Interviewer: How does a small protein grip a site where exposed strand backbone and greasy side chains lie among charged groups? The target is a protease complex subunit PrcB family protein from Flavobacteriaceae, and the binder is a 94-residue minibinder.

Target sequence: MKIILTIFFSFLMSSCPSNNNQETAAMISIYQGSLKGDGSEGFAKQNIVINSSAEWQDFLAKTTVDNQFKDAIDFSKKTVLVAIDSKRNTGGFSIEVSEIIKKEGKFQVTISSEGPKPTDMVTMSLTQPIHIVKINKTSKEIVFVTK

Starting binder: QNFEVEIEEVGSRKVKADNGKDIQLDAYLVRQLDENDPNKIIKTTYVVTVRRDGKSVLQVEFEDIEPPEDGKPTKEHWDYIIKQAKKSLKPLDQ

Here is the predicted structure of the unmutated complex.
């Protein structure tokens, strides 16, 4: 049986993690919203790791997020993570990079997704939820896990 | 509110992407554990990391594959995984 770690996530700053044996990584959200969702951008449900400005610009050129985050990213200091949900026939869905922990020499990145409640009023539009975050530069293996 | 998973490397393959470059696929079995019983598995999925030029470039999750008891992908699983990984690479390679 493999060792199982229970993870309680908190943002850094003046907070100290209490006496636990795991380490969380700070992340900064860059964009949370939706791609077109009509298939024209070509993304399936997938997670992407971007470690260079060239990769970042290539990614941006293929999306419709309207360059709402045009500030340069210093890829000597940052890694960008992208979580892309399935295409959806309505609004009311979201996807989030909710936690990043160090585990067994890897980063374990938790992806959480939510859909509308049965009572929610939703738009009847095609969507494809996306969340883009940046973290400190890493060469460690990253494994995304969906909650 | 605990989210606990077990992650096990279960295989790898090297194949050529549609653009002719080598890619390496590393398959992981991710087992989500019950919040109240860490011996009870409630969901198992394959997660496949795609590496190119030694760097991870994307990851695809396969909830629609039922893993065998030993967790190792079958030939049929690998054929599907490779097909979907190549499909997911296309927007990144264009």
């Amino acid at each position: 049986m493999k060792i199982i770690l229970t993870i309680f996530f908190s943002f850094l700053m003046s907070s100290c993690p209490s006496n636990n044996n795991q380490e969380t990584a700070a992340m900064i959200s860059i964009y949370q919203g939706s791609l077109k969702g009509d298939g024209s951008e070509g993304f399936a449900k997938q997670n992407i790791v971007i470690n260079s400005s060239a990769e970042w610009q290539d990614f941006l050129a293929k999306t419709t997020v309207d360059n709402q985050f045009k500030d340069a990213i210093d890829f000597s200091k940052k890694t960008v993570l992208v979580a892309i949900d399935s295409k959806r026939n309505t609004g009311g869905f979201s996807i989030e990079v909710s936690e990043i922990i160090k585990k067994e020499g890897k980063f374990q990145v938790t992806i959480s997704s939510e859909g509308p409640k049965p009572t929610d009023m939703v738009t009847m539009s095609l969507t494809q939820p996306i969340h883009i975050v940046k973290i400190n530069k890493t060469s460690k293996e990253i494994v995304f896990v969906t909650k | 509110q605990n989210f606990e998973v077990e992650i096990e490397e279960v295989g790898s393959r090297k194949v050529k992407a549609d653009n002719g470059k080598d890619i390496q696929l590393d398959a992981y079995l991710v087992r989500q554990l019950d919040e109240n019983d860490p011996n009870k598995i409630i969901k198992t999925t394959y997660v496949v990391t795609v590496r190119r030029d030694g760097k991870s470039v994307l990851q695809v999750e396969f909830e629609d594959i039922e893993p065998p008891e030993d967790g190792k992908p079958t030939k049929e699983h690998w054929d599907y995984i490779i097909k979907q990984a190549k499909k997911s690479l296309k927007p990144l390679d264009q």

Designer: It has to cover nonpolar surface while finding partners for the polar groups it takes away from water. All structures and outcomes here are computed rather than measured. Every swap is in the binder, and each mutant is compared with the parent sequence, meaning the best design so far.

Interviewer: What happens with Y28F in strand 2 and P91G in the helix?

Designer: Predicted binding is much weaker, and the mutant has no reliable placement on the target. In the parent sequence, Y28 hydrogen-bonds to target E141, while P91 rests against target G42 and F43. Phenylalanine lacks the hydroxyl and glycine lacks the ring, so either loss could be responsible.

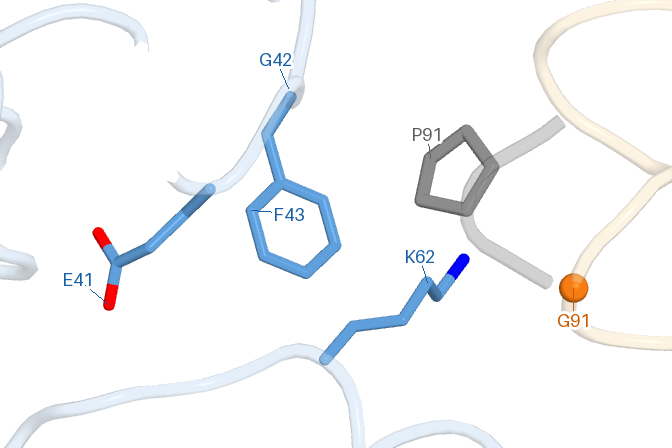
P91G beside target G42 and F43, with the old side chain in gray, the new in orange and target residues in blue. Throughout, dashed lines are the polar contacts of just the one model drawn; the discussion ignores those that don't recur across predictions.

Interviewer: And K43T in strand 3, with L58Y in strand 4?

Designer: That mutant ranks far lower, and its position is uncertain. Binder K43 only grazes target T146, whereas L58 lies against target I48. A bulky tyrosine may crowd that spot, but the swaps aren't tested separately.

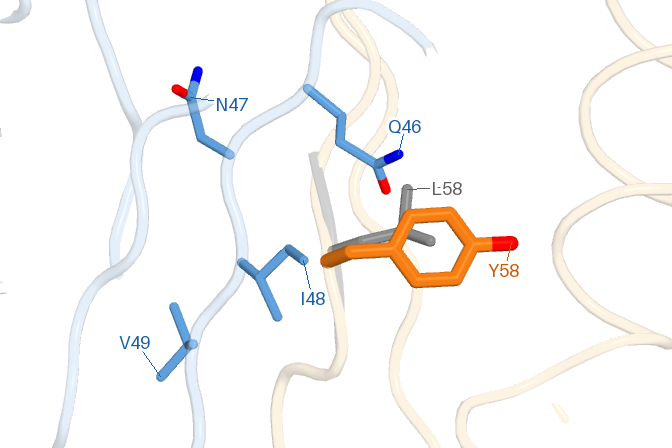
L58Y with target Q46, N47, I48 and V49.

Interviewer: What about Y28V together with the helix swap S88L?

Designer: The modelled interaction gets much weaker, with no dependable arrangement of the complex. Valine probably cannot replace the tyrosine's reach across target E141 and V143. Binder S88 bonds to target Q46 through backbone, a close approach that leucine might obstruct.

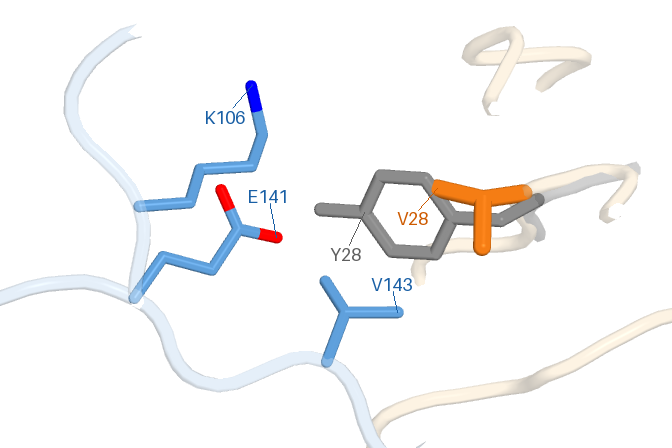
Y28V laid onto the parent sequence's pose, near target K106, E141 and V143.

Interviewer: How does Q59F, in strand 4, fare alone?

Designer: It is predicted to weaken binding greatly, leaving no trustworthy pose. Binder Q59 pairs backbone to backbone with target N47, touches target V143 and F144, and hydrogen-bonds to the latter's backbone. A phenyl ring cannot bond as an amide does, which suggests that this spot needs more than a greasy surface.

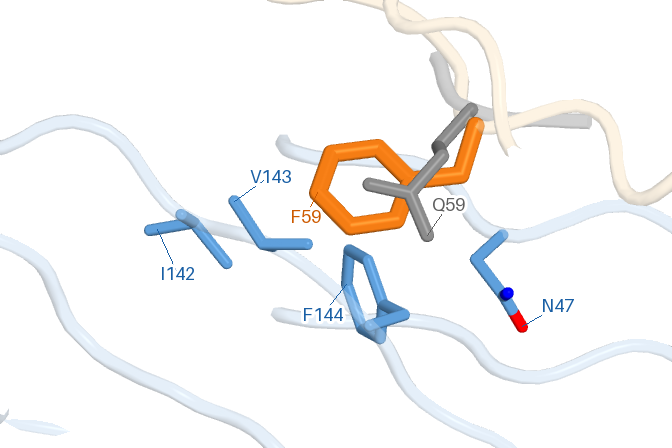
Q59F laid onto the parent sequence's pose, with target N47, V143 and F144.

Interviewer: Take E4D in strand 1 and L33F in strand 2.

Designer: The predicted effect is negative. Neither position holds a steady contact before or after. Elsewhere, binder F3 leaves target T110, V145 and T146, while binder Q32 and K43 gain bonds to the target T146 backbone. The cost looks indirect, perhaps from that lost aromatic packing.

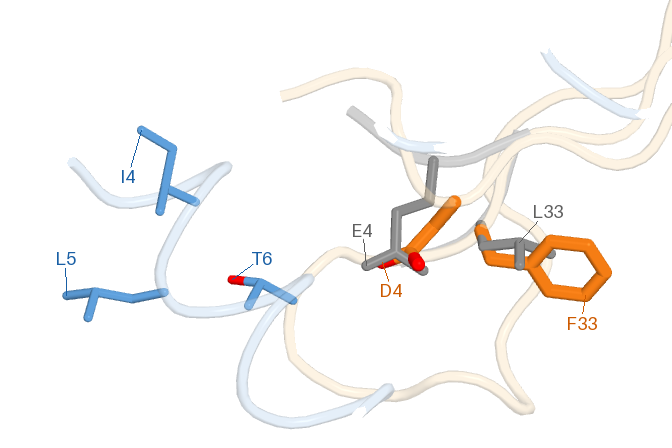
E4D and L33F, with target I4, L5 and T6.

Interviewer: What if E4D comes with its neighbour V5E?

Designer: The mutant ranks far lower and cannot be placed with confidence. In the parent sequence, V5 has a backbone hydrogen bond to target K103 and leans on target V145. A carboxylate may be costly against that valine, though E4D could contribute too.

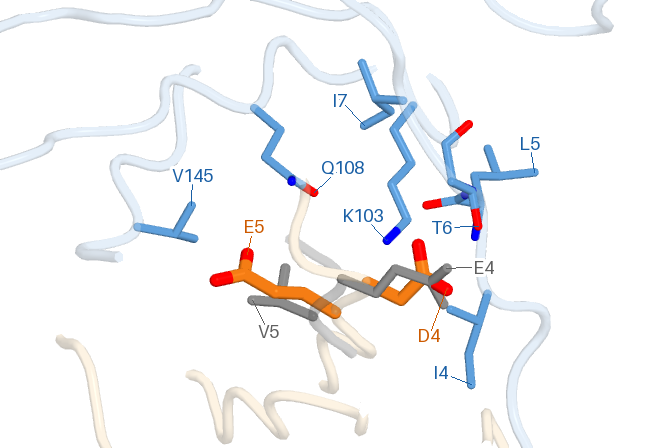
V5E and E4D laid onto the parent sequence's pose, near target K103, Q108 and V145.

Interviewer: What does T49S do in strand 3?

Designer: It is predicted to strengthen binding, so this mutant becomes the parent sequence. Threonine just brushes target I142, serine makes no lasting contact, and binder Q59 loses its packing against target V143. These contacts don't explain the gain.

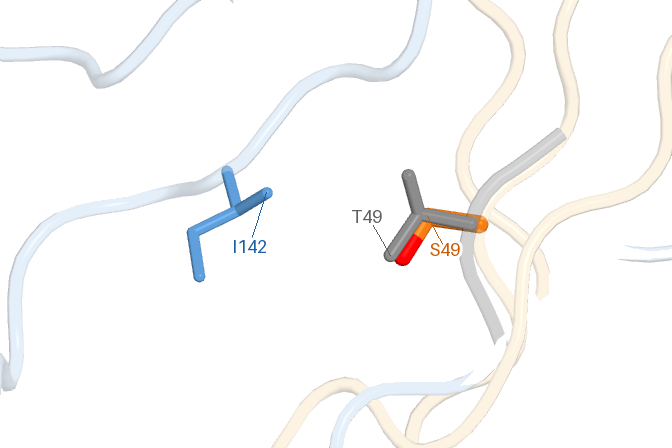
T49S near target I142.

Interviewer: And P91A by itself?

Designer: The modelled interaction gets much weaker. Alanine keeps a backbone hydrogen bond to target K62 but loses proline's contact with target G42 and F43. Binder S88 also loses its bond to target Q46, and binder D26 nears the like-charged target E141. Although binder V5 and I7 gain contact with target V145, the proline ring seems important for seating the helix.

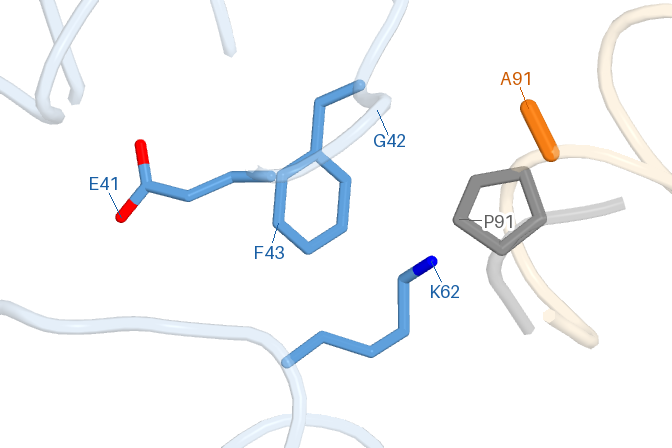
P91A with target G42, F43 and K62.

Interviewer: How about S12V in strand 1 plus R51K in strand 3?

Designer: This mutant ranks higher, and both swaps carry forward. Binder position 12 has no steady contact either way. K51 forms a salt bridge with target E141 that arginine does not. Binder E9 moves away from that acid as D26 moves closer, so a positive charge may suit this acidic cluster, though the credit can't be assigned to one swap.

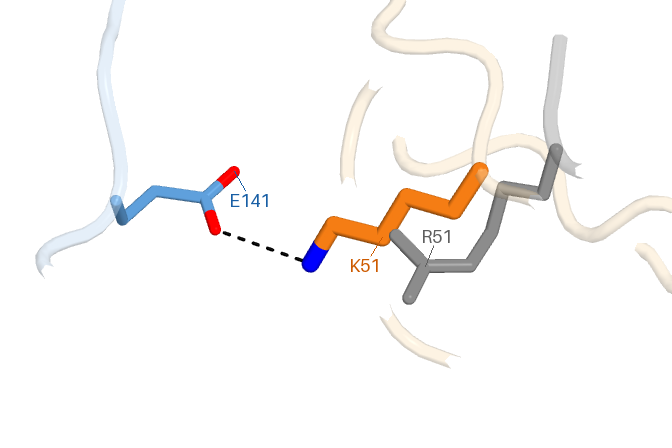
R51K beside target E141.

Interviewer: What comes of V47M in strand 3 with Q59T?

Designer: The predicted effect is strongly negative, and no convincing complex emerges. Binder V47 only skims target V143 and F144, where methionine might crowd. Threonine is polar, but probably too short to make glutamine's bond to the target F144 backbone.

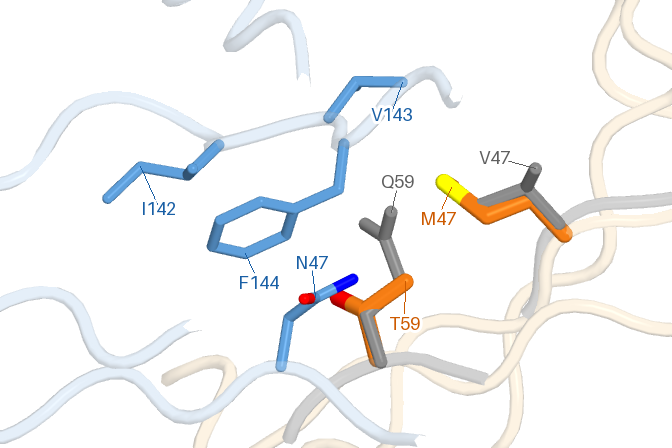
Q59T and V47M with target N47, I142, V143 and F144.

Interviewer: And Q59R with F3L, in the opening loop?

Designer: Predicted binding is far weaker. Leucine loses all of phenylalanine's packing against target T110, V145, T146 and K147. Arginine keeps the pairing with target N47 but bonds to target T146 instead of the F144 backbone. The binder shifts, gaining a salt bridge to target E55 and backbone pairing with target K45, which apparently cannot offset those changes and the contacts lost at binder V5 and I7.

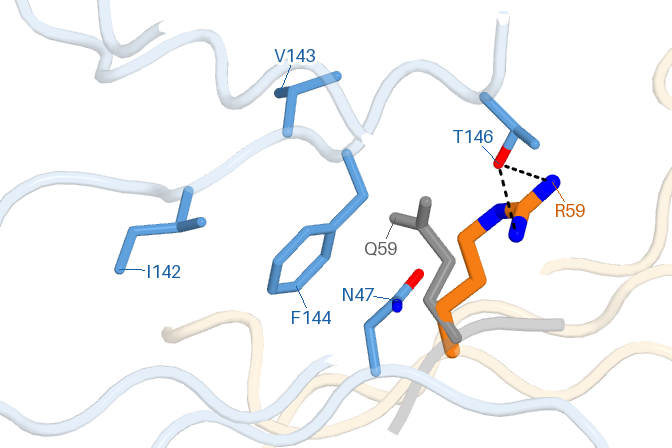
Q59R with target N47, F144 and T146.

Interviewer: What about V10L in strand 1?

Designer: It ranks lower. Neither side chain steadily touches the target, yet the pose changes: binder I7 leaves target Q108 and V143, and binder Y28 stops resting on target E141. The extra bulk may act through the binder's own packing.

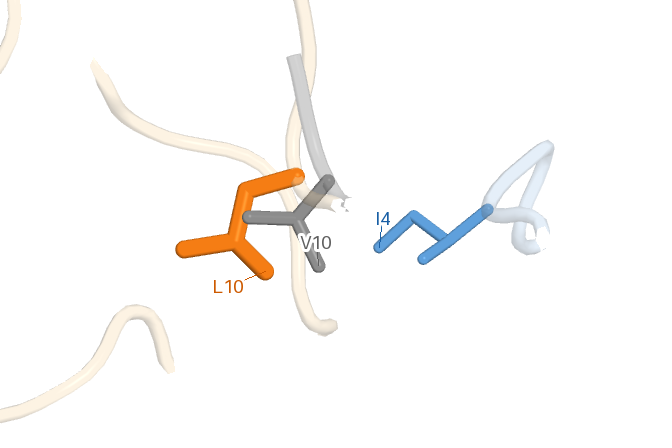
V10L near target I4, with the old binder laid onto the new pose.

Interviewer: How do L58T and S88A do together?

Designer: The modelled interaction gets stronger, and both join the parent sequence. Binder L58 by now makes only glancing contact with target Q46, N47 and I48, whereas threonine hydrogen-bonds to that Q46 and the N47 backbone. A88 retains the backbone bond to target Q46. A small hydroxyl-bearing residue plausibly suits this polar edge, though alanine may also help.

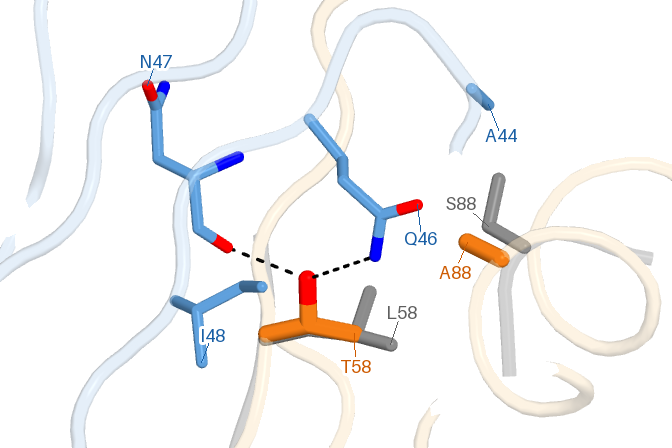
L58T and S88A with target Q46, N47 and I48.

Interviewer: And the loop swap E63M?

Designer: Predicted binding is about the same, so the parent sequence stays. Neither residue has a stable partner on the target, which may be why removing the charge matters little.

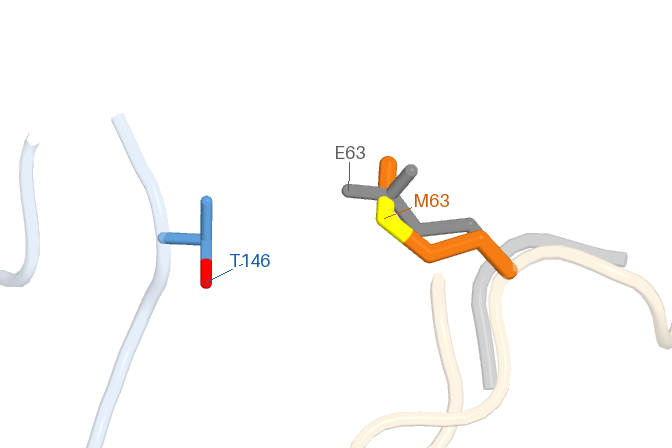
E63M near target T146.

Interviewer: What of L92E in the helix and Q94K at the tail?

Designer: They are predicted to weaken binding. E92 trades leucine's nonpolar contact with target I48 for a salt bridge to target K62, and K94 loses glutamine's contact with target D58. Binder V57 also unpairs from target V49, and binder P91 leaves target G42 and F43. The new charge pair seems a poor exchange for that fit.

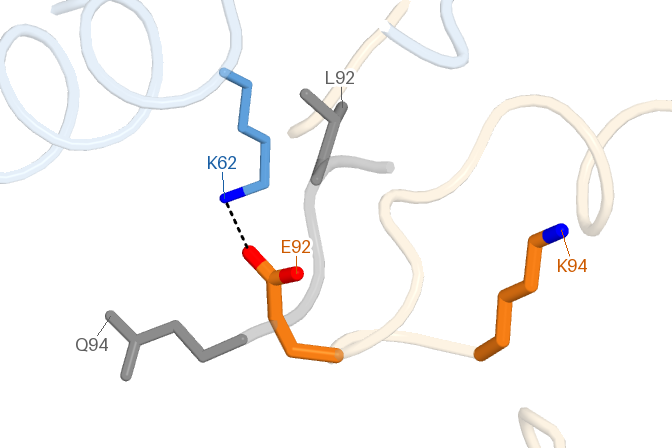
L92E and Q94K near target K62, with the old binder laid onto the new pose.

Interviewer: Suppose the swaps are F3R and L92P.

Designer: That mutant ranks far lower. Arginine keeps none of phenylalanine's contacts, and proline meets target K62 instead of I48. The binder shifts, taking its P91 off target G42 and F43. Losing two nonpolar anchors is a likely cause, and proline may also distort the helix end.

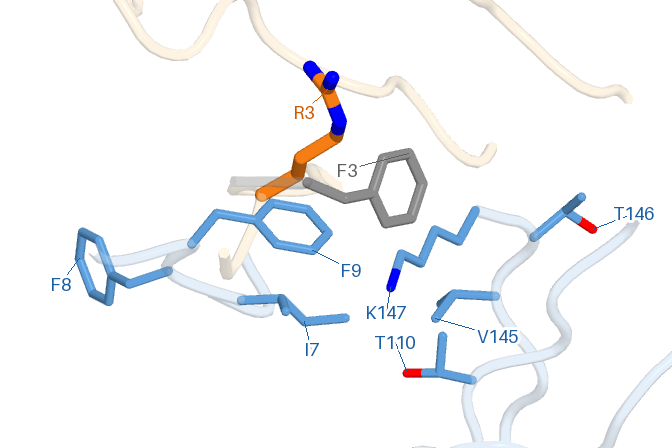
F3R with target T110, V145, T146 and K147.

Interviewer: What about K51R, with D93G in the tail?

Designer: The predicted effect is roughly neutral, and neither is kept. Arginine loses the salt bridge to target E141, and glycine gives up a faint contact with target K62. A new bridge from binder K55 to target E55 may compensate, but K51 doesn't look essential.

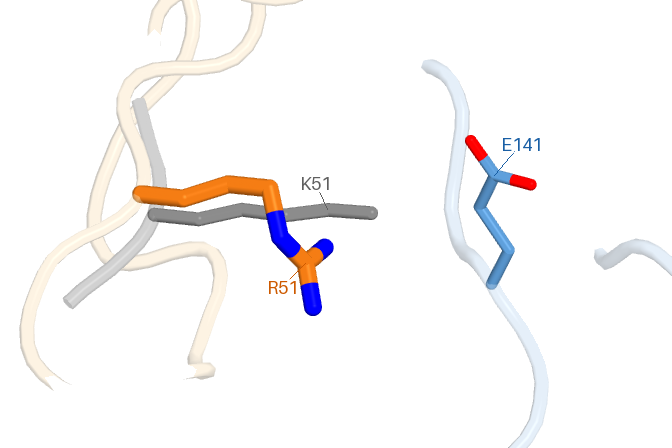
K51R beside target E141.

Interviewer: And Q1I at the binder's tip, with E4Q?

Designer: The ranking hardly moves, so the parent sequence stands. Binder position 1 has no steady contact in either form. Q4 loses the salt bridge that E4 now makes with target K103, suggesting that this pair adds little.

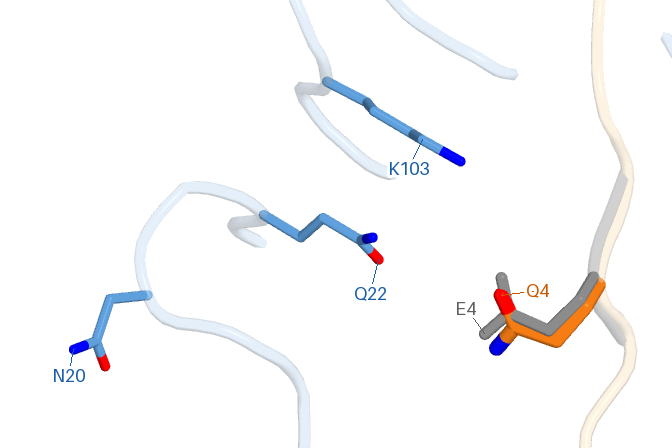
E4Q with target N20, Q22 and K103.

Interviewer: Which design ranks highest overall?

Designer: The one carrying S12V, T49S, R51K, L58T and S88A. It ranks far higher than the start, and its interface is predicted with confidence.

Its sequence is: QNFEVEIEEVGVRKVKADNGKDIQLDAYLVRQLDENDPNKIIKTTYVVSVKRDGKSVTQVEFEDIEPPEDGKPTKEHWDYIIKQAKKALKPLDQ

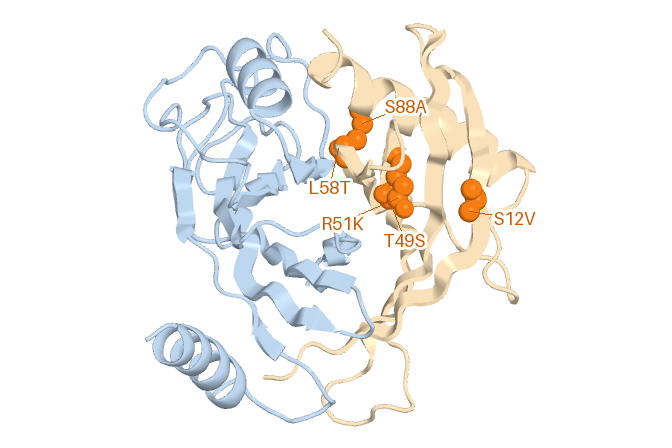
The whole final complex, with the target in pale blue, the binder in pale orange and side chains that differ from the start as orange spheres.

Interviewer: So what does this target want from a binder?

Designer: The predictions favor a paired strand, with binder V57 and Q59 bonded backbone to backbone with target V49 and N47. Polar side chains support it: threonine at 58 for target Q46 and N47, and glutamine at 59 for the backbone of target I142 and F144.

Around that strand, they favor close packing. On one side, binder F3, I7, Y28 and V30 cover the surface around target V143 and V145, with the tyrosine also bonding to target E141. On the other, binder P91 meets target G42 and F43, binder L92 meets target I48, and binder position 88 stays small.

Salt bridges appear more negotiable. The predictions argue against replacing binder Q59 or P91 and, less firmly because those swaps come in pairs, against changing Y28, adding bulk at 58 or 88, or placing charge at 3, 5 or 92. They also favor caution in enlarging residues without steady target contacts, such as binder V10, since that can move the whole interface.